User: How does this starting minibinder sit on its target, the 50S ribosomal protein L7ae from Veillonellaceae?

Starting design: SDKAKVEELKQRLRVMLSNYLNFIKKAVKRMKGDSKEAKAFMLEMLKPFKTSAAGFALMNKSKLSKKGYEKVKKFAIKMIKEFEKEVLKLMAQQ

Target: MTLEDLKQSSAVVGMKETQRAVEKKMAQCVFVASDCDEEIIQFLNNICIQYGVPIISSFTKKEIGRACHIKVKASACAVIDFR

Folding the sequences together gives this model.
Amino acid sequence: MTLEDLKQSSAVVGMKETQRAVEKKMAQCVFVASDCDEEIIQFLNNICIQYGVPIISSFTKKEIGRACHIKVKASACAVIDFR
Amino acid sequence: SDKAKVEELKQRLRVMLSNYLNFIKKAVKRMKGDSKEAKAFMLEMLKPFKTSAAGFALMNKSKLSKKGYEKVKKFAIKMIKEFEKEVLKLMAQQ
Repeated sequence: MTLEDLKQSSAVVGMKETQRAVEKKMAQCVFVASDCDEEIIQFLNNICIQYGVPIISSFTKKEIGRACHIKVKASACAVIDFR
Repeated sequence: SDKAKVEELKQRLRVMLSNYLNFIKKAVKRMKGDSKEAKAFMLEMLKPFKTSAAGFALMNKSKLSKKGYEKVKKFAIKMIKEFEKEVLKLMAQQ
């Protein structure tokens, strides 16, 4: 999964929205920013592991924010639907 | 019972395997025409799955007897090996 795939997909943005999407079994994969606090990375890893959702942590907050088409950095997003 | 919990956790590991393979297949479809990029992506997914499967077993250790945990741990290793085999199969098709 690349940033280009994220840009073209339907996604929710933010840690709470990401957590909710995973718990509702709506998330097909999760991006978590590599430059987040380790606590945030660990938290999202744990819920994704618990629910069997693929998680990618190789992109920065800036890269994720830009791929989700927002003006601010994003700690996390969840892909709901691949286009 | 511990036996029922072990079987539940094994099934959840099977679901995790399926989710990762389906994710890879969808992503690779979008890379049609670039076999090298698709193969590199698939190889990069080996570590994330290994980490997640091993982490799942460890996350549930406190819910299991020593024998139950060893069964789930062995199954997680089996799923990691199966994932690697399926990834190699997909790579051969690229």

Reply: It uses two helices. On helix 1, binder F23 nestles among target M1, C29, P54, I56 and F82, while M16 and Y20 extend the nonpolar face. Binder R12, N19, K26 and R30 supply polar links. On helix 2, binder F41 meets target M1, and binder F56 and M59 cover target I49. Every structure and binding outcome here comes from computation rather than experiment.

User: What do the binder mutations D2E and L17K do?

Reply: Predicted affinity is essentially unchanged, so the start remains the running best. Neither helix 1 position keeps a contact with the target before or after, although binder M59 loses touch with target Q50.

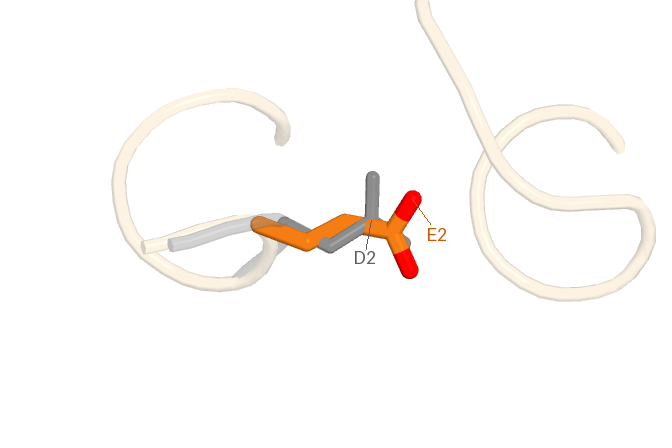
D2E is shown with the old binder overlaid on the new pose, old side chain gray and new orange; target residues, blue in close-ups, are too distant to appear. Only one of the repeated predictions is pictured each time, with dashes for its possible hydrogen bonds; some don't hold up in repeat predictions, and the text doesn't count them.

User: What about R12K, E37R and F41Y?

Reply: They are expected to reduce affinity sharply. Binder R12 hydrogen-bonds to target Q50's backbone, and binder E37 grazes target T2. A shorter lysine or a hydroxyl beside target M1 might fit poorly, but the variant cannot be placed reliably.

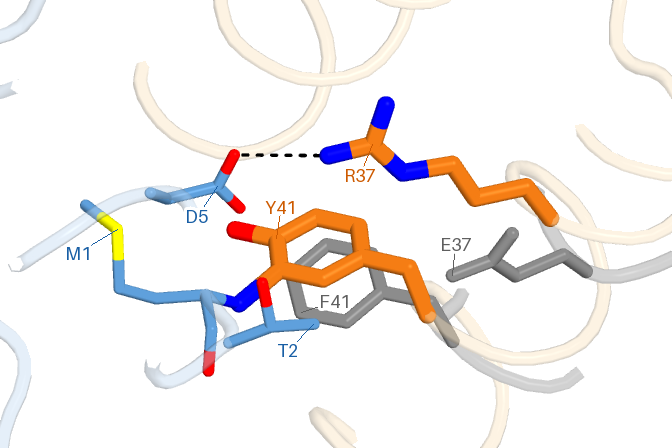
F41Y and E37R appear with target M1, T2 and D5.

User: And A27P, P48E and S52M?

Reply: Affinity is expected to fall. Binder P27 gains contact with target D5 and F82, and binder M52 with target C48, I49 and I55, where the originals make only glancing contacts. These gains don't explain the loss; proline may disturb helix 1.

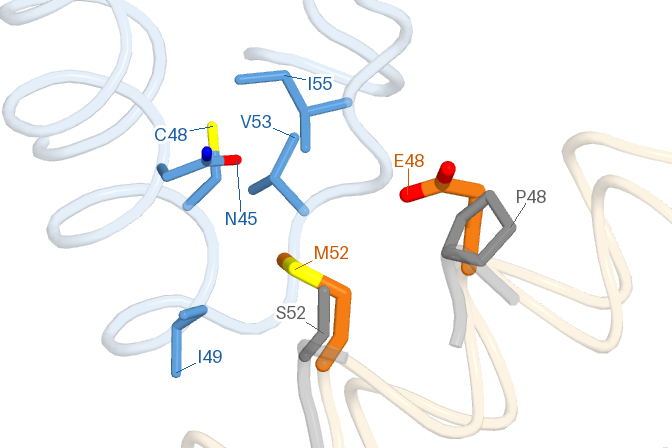
S52M and P48E appear with target C48, I49 and I55.

User: How do F23Q and E37D fare?

Reply: A large reduction in affinity is predicted, with no dependable binding position. A plausible cause is that polar glutamine suits the nonpolar patch around target P54 poorly compared with phenylalanine.

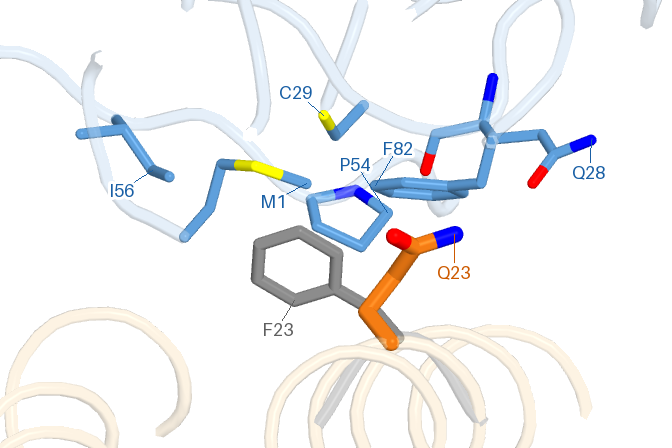
F23Q is overlaid on the earlier pose, among target M1, C29, P54 and F82.

User: What happens with N19R and F41Y?

Reply: This pair is expected to reduce affinity greatly, and its placement is uncertain. Long arginine may fail to reproduce binder N19's hydrogen bond to target G52's backbone, though F41Y could also be responsible.

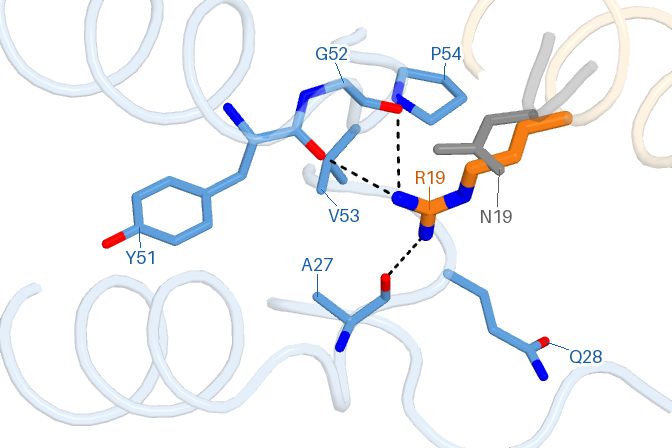
N19R appears with target Q28, G52 and P54.

User: And F23M, K26G and R30Q?

Reply: Affinity is expected to hold about level, leaving the running best unchanged. Binder M23 retains only target P54 from the ring's contacts. Binder K26's hydrogen bond to target Q28 disappears, as does binder R30's salt bridge to target D5. The contacts don't explain this tolerance, though methionine at least stays hydrophobic.

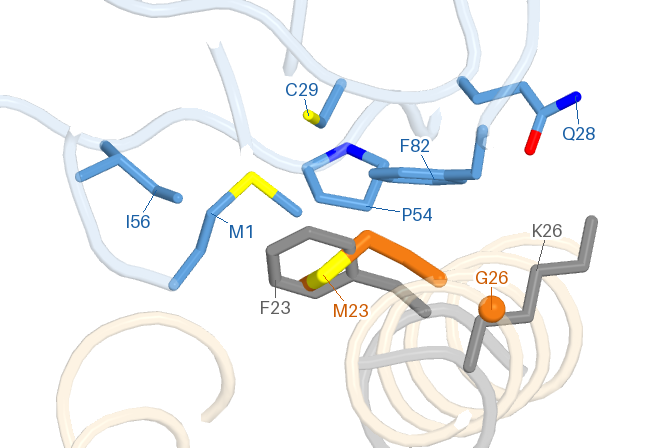
F23M and K26G appear with target Q28, P54 and F82.

User: What does a round of N19Y, F23L and S52T give?

Reply: Predicted affinity drops steeply, and no clear pose emerges. Leucine preserves nonpolar character, but bulky tyrosine may crowd the target G52 backbone that asparagine bonds to. No mutation is isolated here.

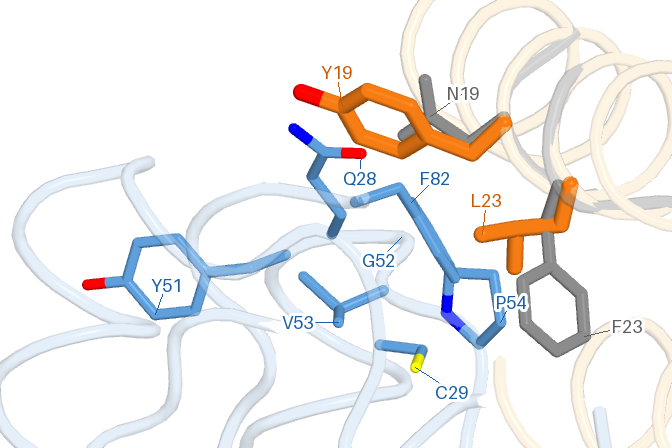
F23L and N19Y are overlaid on the earlier pose, near target G52, P54 and F82.

User: How about R12T, R30E and M59T?

Reply: Together they are expected to reduce affinity severely. The new contacts are uncertain, but glutamate would face target D5 with a like charge. The short threonines may also lose the hydrogen bond to target Q50 and the packing around target I49.

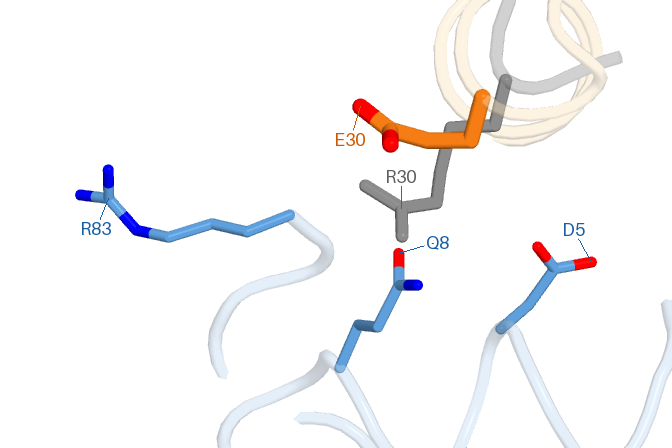
R30E appears with target D5, Q8 and R83.

User: And K26M with F41Y?

Reply: Reduced affinity is expected, without a trustworthy pose. Methionine cannot make lysine's hydrogen bond to target Q28, but the K26G variant tolerates that loss. Suspicion therefore leans toward F41Y, present in three losing rounds though never alone.

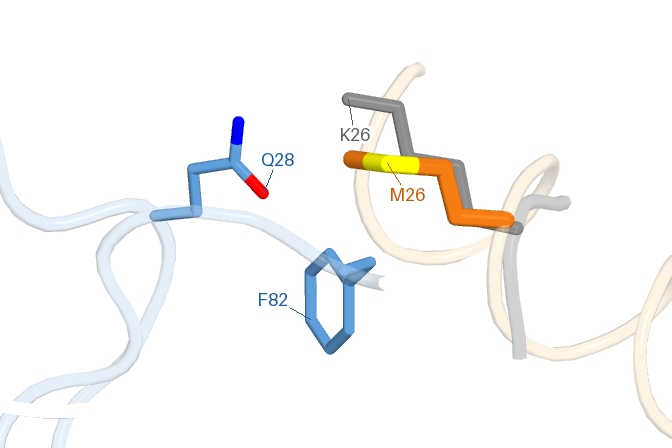
K26M appears with target Q28 and F82.

User: What follows from Y20Q, A27L and R30K?

Reply: These mutations are expected to reduce affinity. Binder Y20's ring rests against target P54, and glutamine may cover that proline less well, though the variant's placement is unresolved.

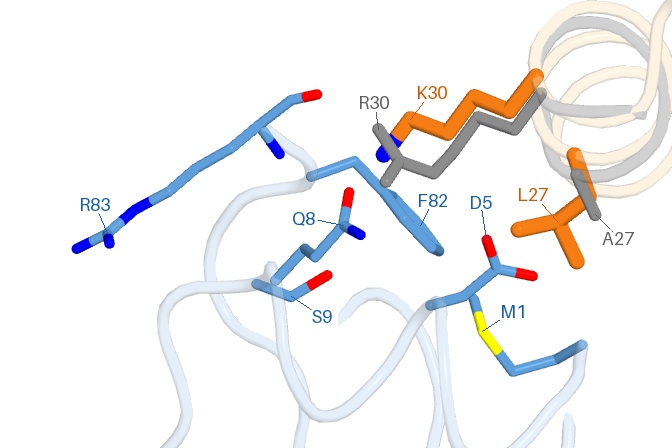
R30K and A27L are overlaid on the earlier pose, near target M1, D5 and F82.

User: What about R12Y and S52Q?

Reply: Much lower affinity is predicted, with no settled pose. Binder S52 only brushes target I49, so it has little to lose; removing binder R12's hydrogen bond to target Q50 may matter more.

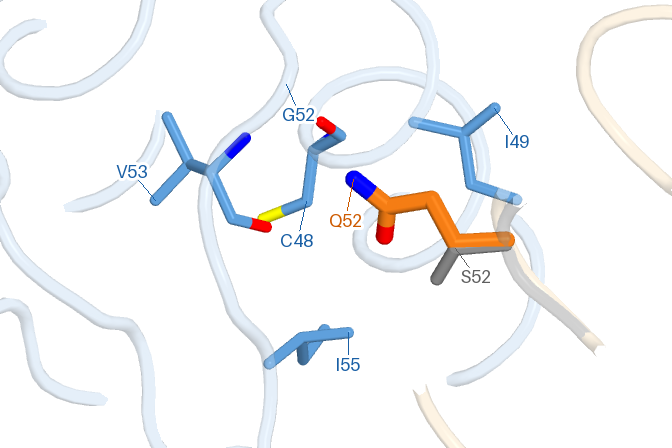
S52Q is overlaid on the earlier pose, near target C48, I49 and I55.

User: And F41Q with F56W?

Reply: The pair is expected to cut affinity heavily. The modelled pose is unreliable, but glutamine would offer target M1 less nonpolar surface, and tryptophan may be too large beside target I49.

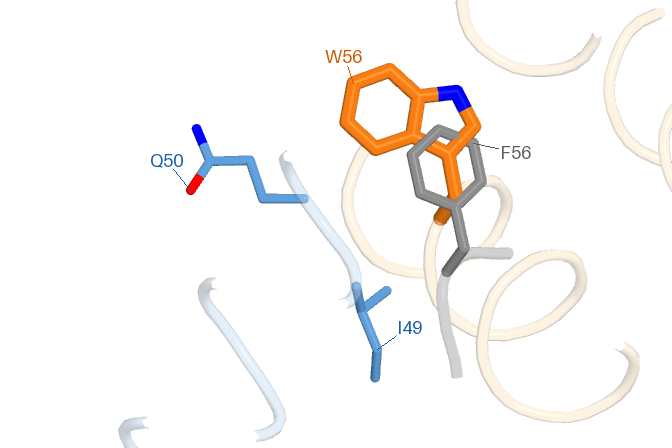
F56W appears with target I49 and Q50.

User: How do P48Q and S52K fare?

Reply: They are expected to enhance affinity greatly, and this design becomes the running best. On helix 2, the original proline and serine only skim the target. Now binder Q48 hydrogen-bonds to target I55's backbone, while binder K52 hydrogen-bonds to target N45 and lies against target I49. Binder F56 also gains target Q50. Longer hydrogen-bond donors seem to bridge a gap, though neither mutation earns the credit alone.

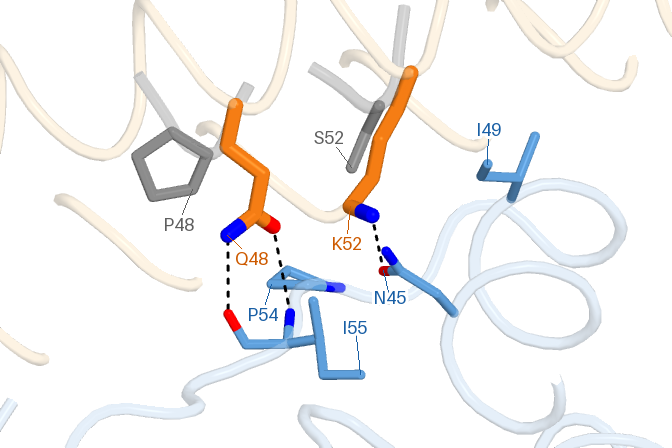
S52K and P48Q appear with target N45, I49 and I55.

User: On that design, what do R12W, K26R and A27S do?

Reply: A steep reduction in affinity is expected, and the new contacts cannot be assigned. Binder R12 has only slight contact with target Q50 in this running best, so a lost hydrogen bond is a weak explanation. Tryptophan's bulk, or arginine's different shape beside target Q28, may interfere.

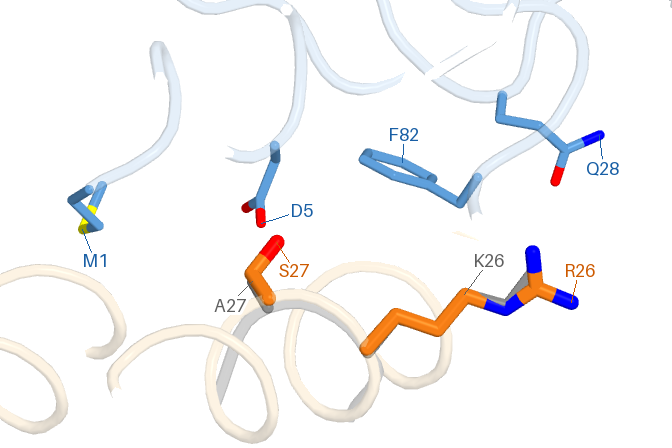
K26R and A27S appear with target M1, Q28 and F82.

User: And E7A, A27M and E37R?

Reply: Enhanced affinity is expected, so all three join the running best. Where alanine just reaches target M1, binder M27 fits against target M1 and F82. Binder R37 forms a salt bridge with target D5, replacing a negative charge near that aspartate. Binder position 7 stays out of contact, and binder K26 loses target F82. E37R also occurs in a losing round, so its value may depend on context.

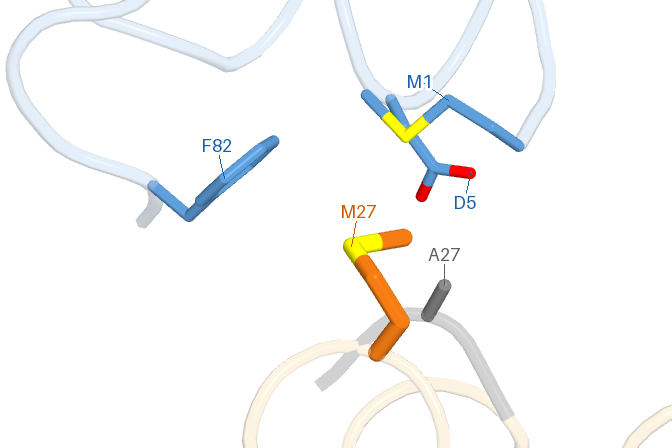
A27M appears with target M1, D5 and F82.

User: What about K26P and Q48R?

Reply: They are expected to reduce affinity drastically, so neither is kept. No convincing pose is found. Proline cannot hydrogen-bond to target Q28 as lysine does and may kink helix 1, while arginine may overshoot target I55's backbone.

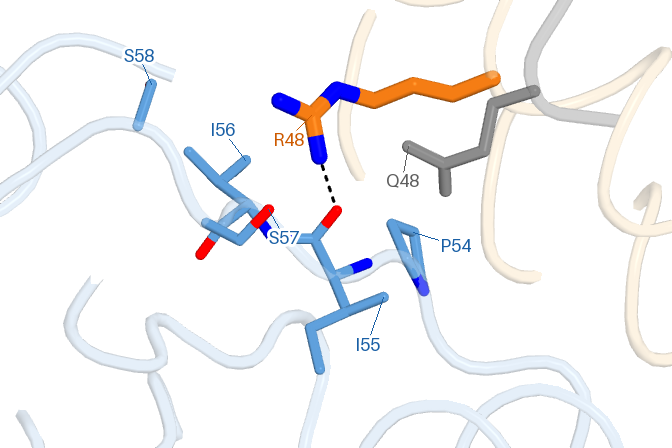
Q48R appears with target P54, I55 and I56.

User: Which design is best overall?

Reply: The one carrying E7A, A27M, E37R, P48Q and S52K, which has a confidently modelled interface and is expected to bind far more tightly than the start.

Its sequence: SDKAKVAELKQRLRVMLSNYLNFIKKMVKRMKGDSKRAKAFMLEMLKQFKTKAAGFALMNKSKLSKKGYEKVKKFAIKMIKEFEKEVLKLMAQQ

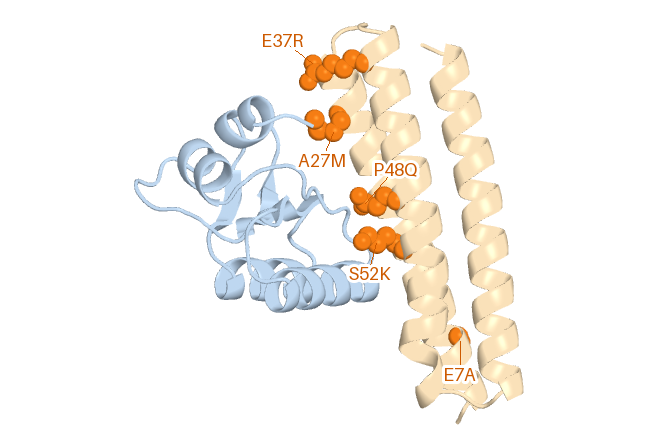
The final complex shows the target in pale blue, the binder in pale orange and the mutated side chains as orange spheres.

User: What does this target want from a binder?

Reply: The predictions favor hydrophobic cover over two patches: binder Y20, F23 and M27 across target P54, M1 and F82, and binder F56 and M59 over target I49. Around these, they favor hydrogen-bond donors of suitable reach, with binder R12, N19 and Q48 meeting the target backbone at Q50, G52 and I55, and binder K52 meeting target N45. Binder arginines at 30 and 37 complement target D5, although one variant tolerates losing the R30 salt bridge.

They disfavor designs with proline in helix 1, bulky replacements at binder 12, 19 or 56, more polar side chains at 20, 23 or 41, or a negative charge at 30. Because the mutations come in groups, each of these preferences remains an inference.